# Editing a minibinder against a bacterial YdeI/OmpD-associated protein

A histidine on a loop marks this site on the target, a bacterial protein annotated as bacteriocin-protection, YdeI or OmpD-associated. Beside it lie strands bearing methionine, alanine and valine, flanked by polar side chains. The starting minibinder, 63 residues long, meets this surface with its first two helices. Every structure here is predicted, and every verdict on binding is computed from those models rather than measured.

Target sequence: MSKKVTFDAVIIQHGNMNAGYVKFPYDVQELYGVKGQVKVKALIDGKVTYRGSLAKMATPFHVLGITQAIRKELGKELGDTIHIVLEQDKEPREVILPQEVIALFSKHPKAKAFFDKLSYTDRKEYIVWITSAKREETKQNRLNLLIEKLENGRKLNDK

Starting binder: NEEEEEEEELRPEVMEKLLRMWLRLLEEGNPDSEPVADLMDKVEDMNYDELEEVMEKEFPDEQ

The two are predicted to dock like this:
Amino acid sequence: MSKKVTFDAVIIQHGNMNAGYVKFPYDVQELYGVKGQVKVKALIDGKVTYRGSLAKMATPFHVLGITQAIRKELGKELGDTIHIVLEQDKEPREVILPQEVIALFSKHPKAKAFFDKLSYTDRKEYIVWITSAKREETKQNRLNLLIEKLENGRKLNDK
Amino acid sequence: NEEEEEEEELRPEVMEKLLRMWLRLLEEGNPDSEPVADLMDKVEDMNYDELEEVMEKEFPDEQ
């Protein structure tokens, strides 16, 4: 069961990167009963909603990345303090399908049925593989392989 | 022993590389940040061979 927590944290710059994170001040396994990364939603400074993940940096710390886009929306910088209200995000995240994949699935209902049974991560791996193609020829080859693999009940990296 | 010493030297290097990758992917809006976060969770419990496998698979060329 998800618990909502509230805390203040400093946006820590990592090394010399224009990138930062906040430390999560609670034990994630104790709080949420999860050992791996935890998907969360946060309301920052009472005004900016952010959906992200708590990732383990070093024992005992989980961290939440605070991107430049979020910092700009807040009017904050690395080194500033922010106020966070956070809870576990249990809603499934949707994988946005390119129109080409939507059209292809309409013609191959068996492939769509198997794809819909896959986890979010497995669905996203397929879609990222398709969208990462820089050449149209490569993209078309991957679209054909997508259907073949799905109709044979396979994940992208299955043998 | 020597293998345990090599693990303790390699583990922080693997974590630092993963953390930098994770932050970069987050800044880019790249969903590959999610499997990187999964690897970060496991680093504490990896043995030497597993740590080397991460280096070879995820960072085959250090740039």
């Amino acid at each position: 069961m998800s618990k909502k927590v509230t805390f203040d944290a400093v946006i820590i710059q990592h090394g010399n990167m224009n990138a930062g994170y906040v430390k999560f001040p609670y034990d994630v396994q104790e709080l949420y009963g999860v050992k791996g990364q935890v998907k969360v939603k946060a309301l920052i400074d009472g005004k900016v909603t952010y959906r992200g993940s708590l990732a383990k940096m070093a024992t005992p710390f989980h961290v939440l990345g605070i991107t430049q886009a979020i910092r700009k929306e807040l009017g904050k910088e690395l080194g500033d303090t922010i106020h966070i209200v956070l809870e576990q995000d249990k809603e499934p995240r949707e994988v946005i399908l390119p129109q080409e994949v939507i059209a292809l699935f309409s013609k191959h209902p068996k492939a769509k049925a198997f794809f819909d049974k896959l986890s979010y991560t497995d669905r996203k791996e397929y879609i990222v593989w398709i969208t990462s193609a820089k050449r149209e020829e490569t993209k078309q080859n991957r679209l054909n392989l997508l259907i073949e693999k799905l109709e044979n009940g396979r994940k992208l990296n299955d043998k | 022993n020597e293998e345990e010493e090599e693990e303790e030297e390699l583990r922080p290097e693997v974590m630092e590389k993963l953390l930098r990758m994770w932050l970069r992917l987050l800044e880019e809006g790249n969903p590959d940040s999610e499997p990187v976060a999964d690897l970060m969770d496991k680093v504490e419990d990896m043995n030497y061979d597993e740590l080397e496998e991460v280096m070879e698979k995820e960072f085959p060329d250090e740039q």

Each candidate is made from, and compared with, the best design so far, called the template. Edited residues are always the binder's.

1. With methionine in place of Leu19 and tyrosine in place of Pro31, predicted binding is far weaker. Met19, in helix 1, keeps leucine's contacts with the target's His14 and Met57 and adds Tyr21, while Tyr31, in helix 2, only grazes the target's Arg51. The binder shifts position, and either edit could be responsible. Neither is kept.

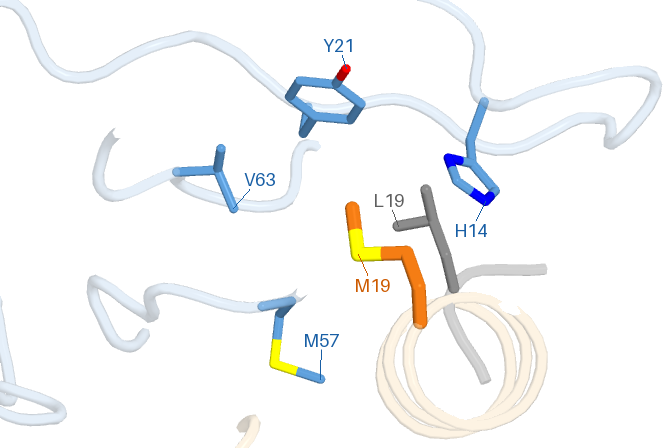
Methionine in place of Leu19 near the target's His14, Tyr21 and Met57, with the old side chain gray, the new one orange and target residues blue. These views use one predicted model apiece and draw its polar contacts as dashes; the discussion ignores those that don't recur across predictions.

2. Glycine in place of Met15 and serine in place of Glu27 give what is expected to be a much weaker binder, with no reliable placement on the target. In the template, Met15 brushes the target's Lys56 and Met57, while Glu27 hydrogen-bonds to the backbone of its Gln68 and forms a salt bridge with its Arg71. The smaller replacements may fall short of these partners, and both are dropped.

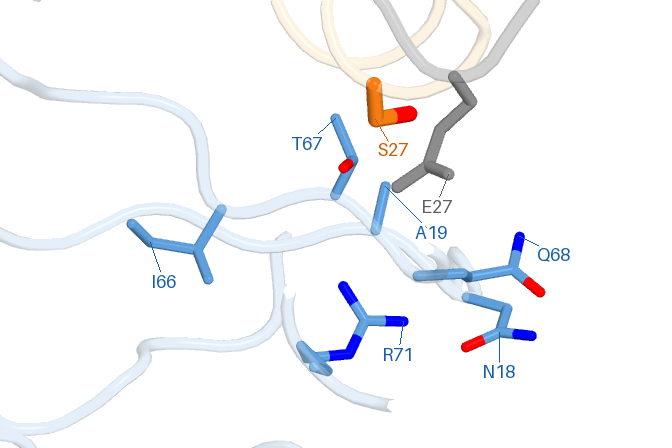
Serine in place of Glu27, laid onto the template's pose near the target's Thr67, Gln68 and Arg71.

3. Tyrosine in place of Glu16 and aspartate in place of Glu27 make predicted binding stronger. Glu16 offered the target's His14 a hydrogen bond; Tyr16 makes a backbone hydrogen bond and also rests against it, as the binder's Arg20 now does too. The shorter Asp27 gives up the target's Arg71 and Ala19 but adds a hydrogen bond to Gln68. Either change could explain the gain, and both enter the template.

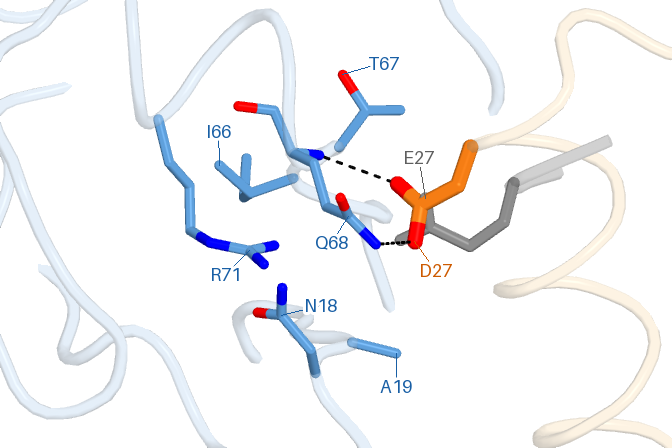
Aspartate in place of Glu27 near the target's Thr67, Gln68 and Arg71.

4. Aspartate in place of Met15, with serine in place of Glu34, leaves predicted binding far weaker. No dependable complex emerges. The first edit puts a charge where Met15 lay against the target's nonpolar Met57; the second removes the acid that paired with its Lys39. Either might be costly, and the template stands.

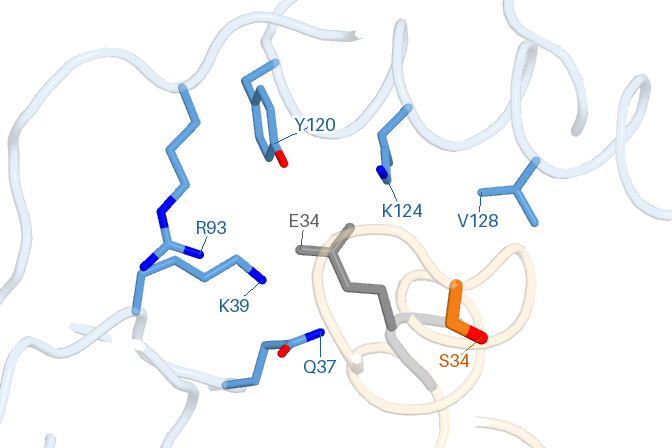
Serine in place of Glu34, laid onto the template's pose near the target's Gln37 and Lys39.

5. A candidate with histidine in place of Leu19 and methionine in place of Asp32 is expected to be a far weaker binder. Its placement is uncertain. Asp32 had no lasting target contact, whereas Leu19 nestled among the target's His14, Tyr21 and Met57, so a polar ring at 19 is the likelier problem. Both edits are discarded.

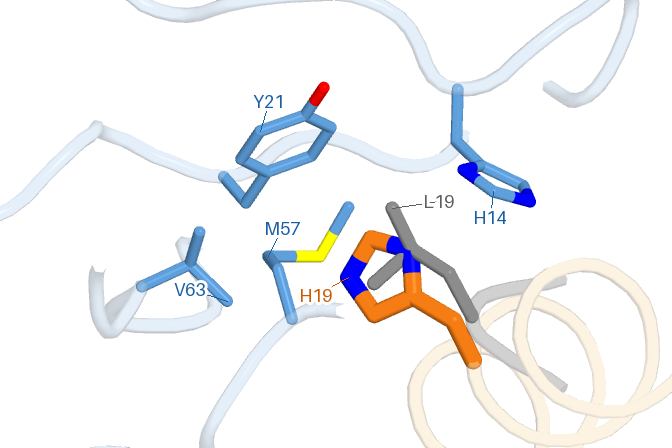
Histidine in place of Leu19 near the target's His14, Tyr21 and Met57.

6. With arginine in place of Glu5 and glycine in place of Arg20, predicted binding is about the same. Position 5 makes no lasting contact either way. Gly20 loses arginine's packing against the target's His14 and Met17 but retains the backbone hydrogen bond to His14, suggesting that this side chain is dispensable. The template is unchanged.

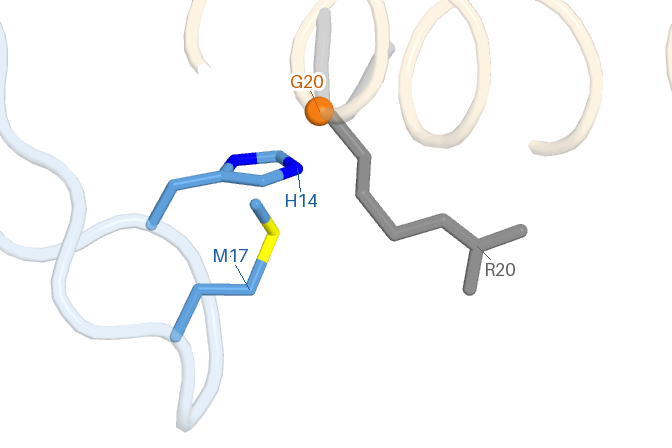
Glycine in place of Arg20 beside the target's His14 and Met17.

7. Glutamate in place of Asp27 and alanine in place of Asp41 leave predicted binding essentially level. Glu27 trades a hydrogen bond to the target's Gln68 for the salt bridge with Arg71, still holding the Gln68 backbone. Ala41, in helix 2, touches the target's Lys56 where Asp41 touched Gly36. Either acid seems to serve at 27, and neither edit is adopted.

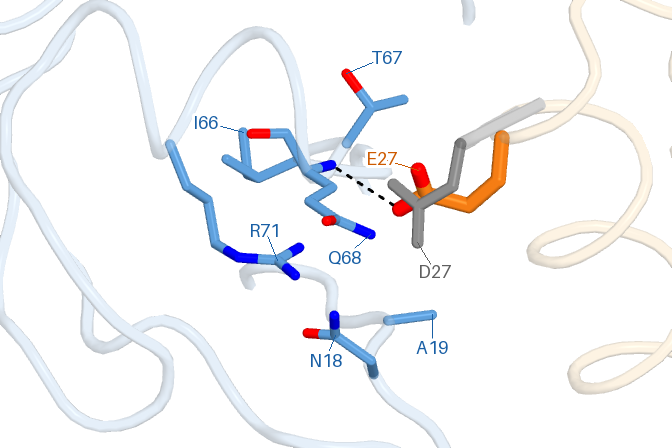
Glutamate in place of Asp27 near the target's Thr67, Gln68 and Arg71.

8. Putting tryptophan in place of Met15 and methionine in place of Asp41 makes predicted binding much weaker. Trp15 still meets the target's Met57 and extends to Ala58, and Met41 keeps the contact with Gly36. However, the binder's Glu44 loses its hydrogen bonds and packing with the target's Thr59, perhaps because the added bulk holds them apart. Both edits are dropped.

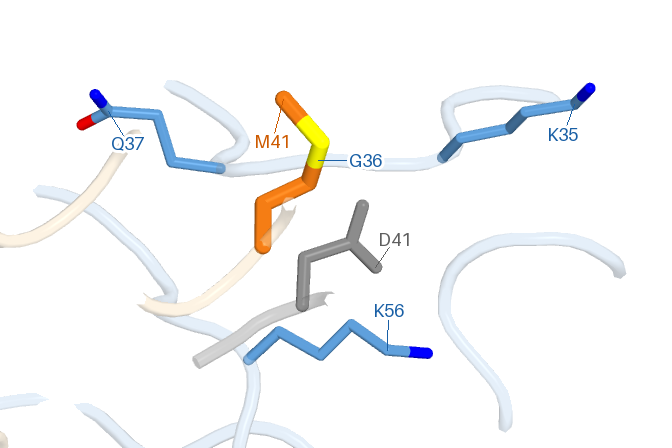
Methionine in place of Asp41 near the target's Gly36, Gln37 and Lys56.

9. Serine in place of Glu34, together with arginine in place of Glu52, yields what is expected to be a stronger binder. Ser34 gives up the salt bridge to the target's Lys39, but keeps the backbone hydrogen bond to Gln37 and adds another, a job suited to its short hydroxyl. Arg52, in helix 3, has no lasting target contact, though its charge could matter indirectly. Both join the template, and the aspartate at 15 now looks the likelier liability in candidate 4.

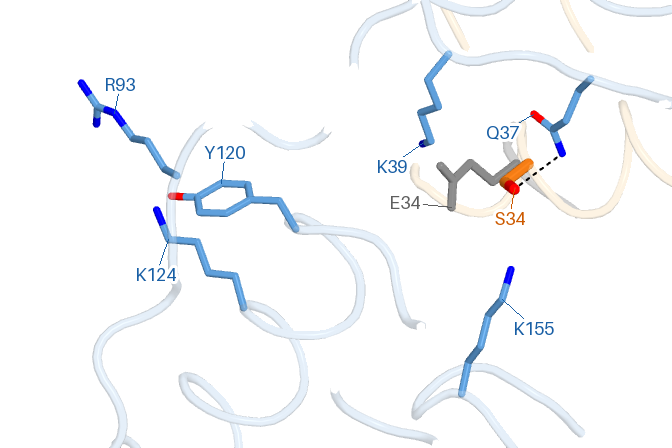
Serine in place of Glu34 near the target's Gln37 and Lys39.

10. Isoleucine in place of Leu26 and glycine in place of Asp41 bring little change in predicted binding. Ile26 settles against the target's Gly65 and Thr67, which leucine only skimmed. Gly41 loses the contact with the target's Gly36 and the salt bridge to Lys56, and the binder's Trp22 slips off Val63 and Leu64. Gains and losses may cancel, and the template stays.

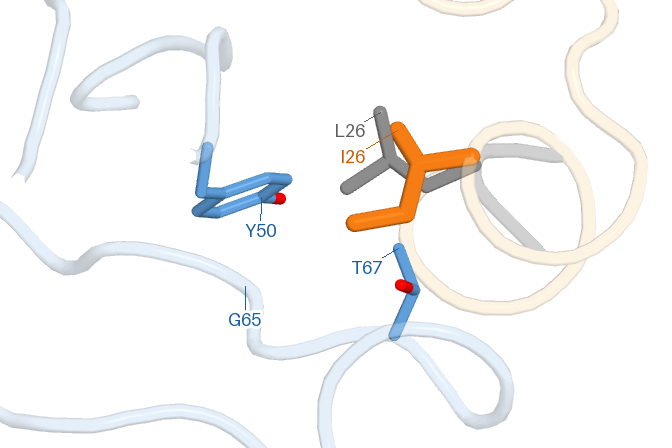
Isoleucine in place of Leu26 near the target's Gly65 and Thr67.

11. With aspartate in place of Met15 and glycine in place of Arg20, the candidate is expected to be a much weaker binder. Asp15 leaves the target's Met57 and just reaches Ala58, the binder shifts, and Ser34 loses its hydrogen bonds to the target's Gln37. Gly20 keeps its backbone bond to His14 and was tolerated in candidate 6, so suspicion falls on Asp15. Neither is retained.

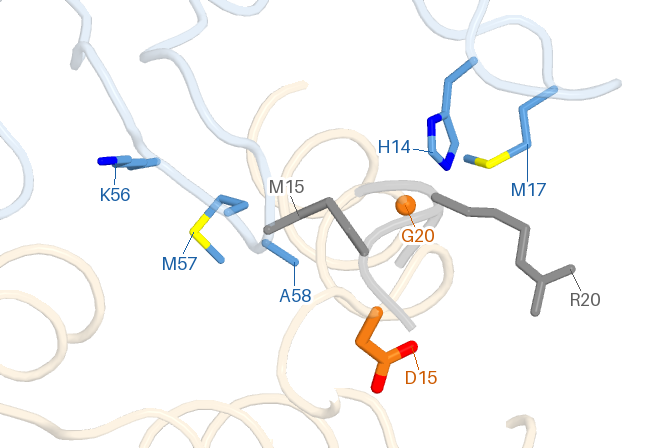
Aspartate in place of Met15 and glycine in place of Arg20 near the target's His14, Met17, Met57 and Ala58.

12. Aspartate in place of Met15, this time with isoleucine in place of Leu26, makes predicted binding far weaker. The model finds no convincing complex. Since Ile26 was tolerated in candidate 10, the probable cause is replacing a nonpolar contact on the target's Met57 with a short, charged group. The template remains.

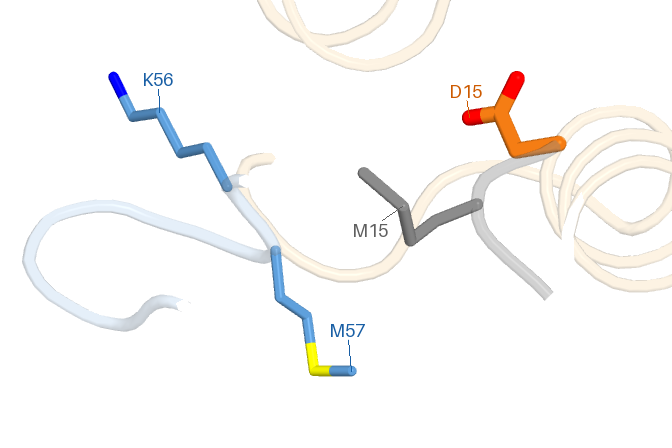
Aspartate in place of Met15, laid onto the template's pose near the target's Lys56 and Met57.

13. For arginine in place of Met15 and isoleucine in place of Leu23, predicted binding is much weaker. The binder has no trustworthy position. Arginine brings a charge next to the target's Met57, and isoleucine, branching close to the backbone, may fit poorly where Leu23 lay against the target's His14, Ala19 and Tyr21. The effects cannot be separated, and both edits are set aside.

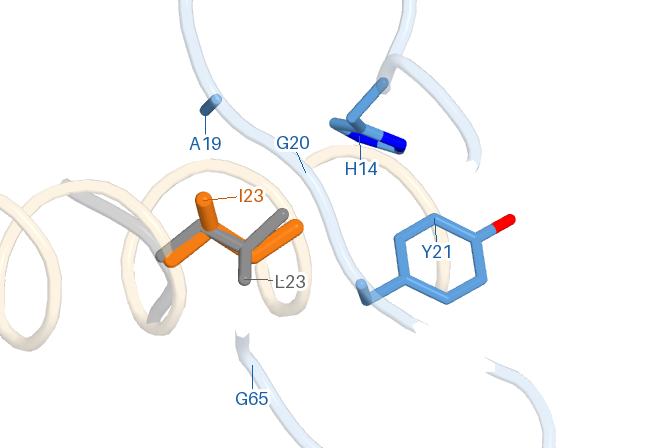
Isoleucine in place of Leu23, laid onto the template's pose near the target's His14, Ala19 and Tyr21.

14. Lysine in place of both Leu23 and Arg24 gives what is expected to be a far weaker binder, with its docking unresolved. Arg24 had no lasting target contact, and lysine preserves its charge. The more plausible cause is losing leucine's close fit against the target's His14, Ala19 and Tyr21. Neither edit goes forward.

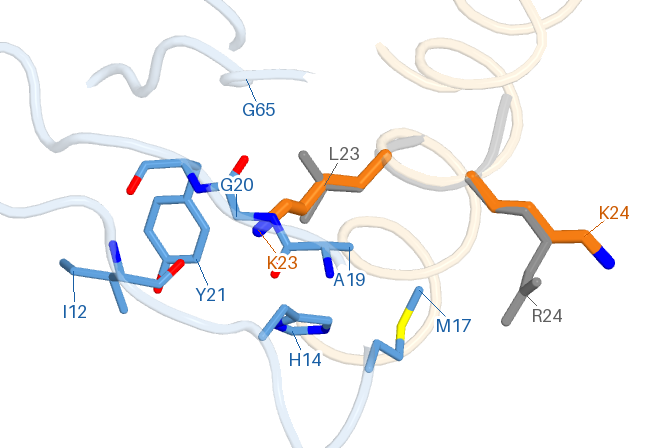
Lysine in place of Leu23 and Arg24, laid onto the template's pose near the target's His14, Ala19 and Tyr21.

15. With leucine in place of Asp27 and glutamine in place of Asp38, predicted binding is far weaker. No arrangement is modelled reliably. Leucine's side chain cannot make aspartate's hydrogen bonds to the target's Gln68, and the longer Gln38 may disturb the bond Asp38 made to the target's Gln37. The template holds.

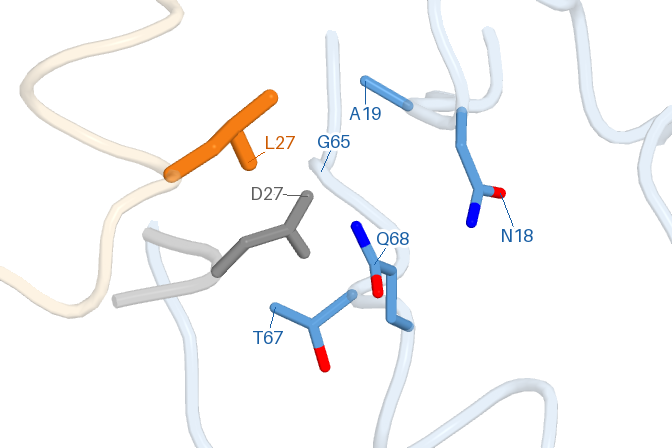
Leucine in place of Asp27, laid onto the template's pose near the target's Thr67 and Gln68.

16. Leucine in place of both Asp27 and Ser34 produces what is expected to be a much weaker binder, again without a credible complex. Both original residues hydrogen-bonded to target glutamines, Gln68 and Gln37 respectively, and nonpolar replacements probably leave these partners unsatisfied. Both edits are dropped.

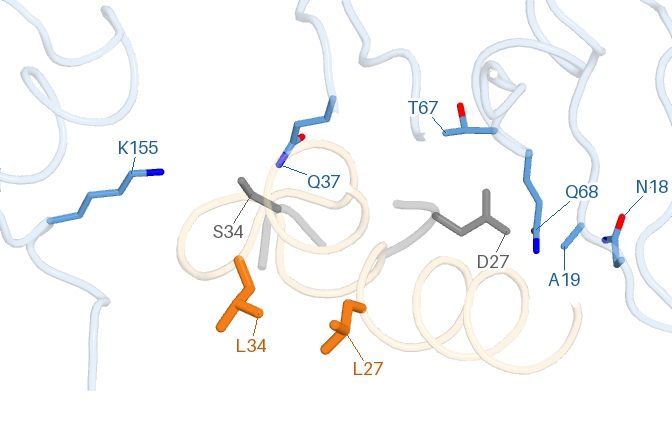
Leucine in place of Asp27 and Ser34, laid onto the template's pose near the target's Gln37, Thr67 and Gln68.

The best design overall is candidate 9, which differs from the start by Tyr16, Asp27, Ser34 and Arg52. Its interface is modelled with confidence, and its predicted binding is stronger than the starting design's.

Final binder: NEEEEEEEELRPEVMYKLLRMWLRLLDEGNPDSSPVADLMDKVEDMNYDELREVMEKEFPDEQ

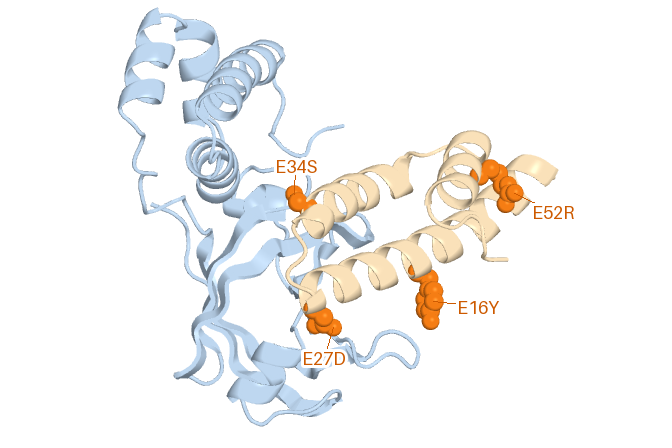
The final complex, with the target pale blue, the binder pale orange and side chains that differ from the start as orange spheres.

The predictions favor a nonpolar center on helix 1, although the paired edits make each position's role an inference. Keep Met15 against the target's Met57, since smaller, bulkier and charged replacements all accompany large predicted losses. Keep Leu19 and Leu23 against the target's His14 and Tyr21, where even candidates with similar nonpolar residues fare poorly. Tyr16 adds aromatic packing on His14. Trp22, never edited, covers the target's Ala55 and Val63 to Gly65.

Around that center, the models favor hydrogen-bonding side chains: an acid at 27 for the target's Gln68, serine at 34 and aspartate at 38 for its Gln37, and the unedited Glu44 for its Lys56 and Thr59. Binder positions 20, 26 and 41 appear more forgiving, though only small replacements at 41 leave predicted binding intact. Avoid charged or polar groups at 15, 19 and 23, leucine at 27 or 34, and bulk that might pull Glu44 away from the target's Thr59.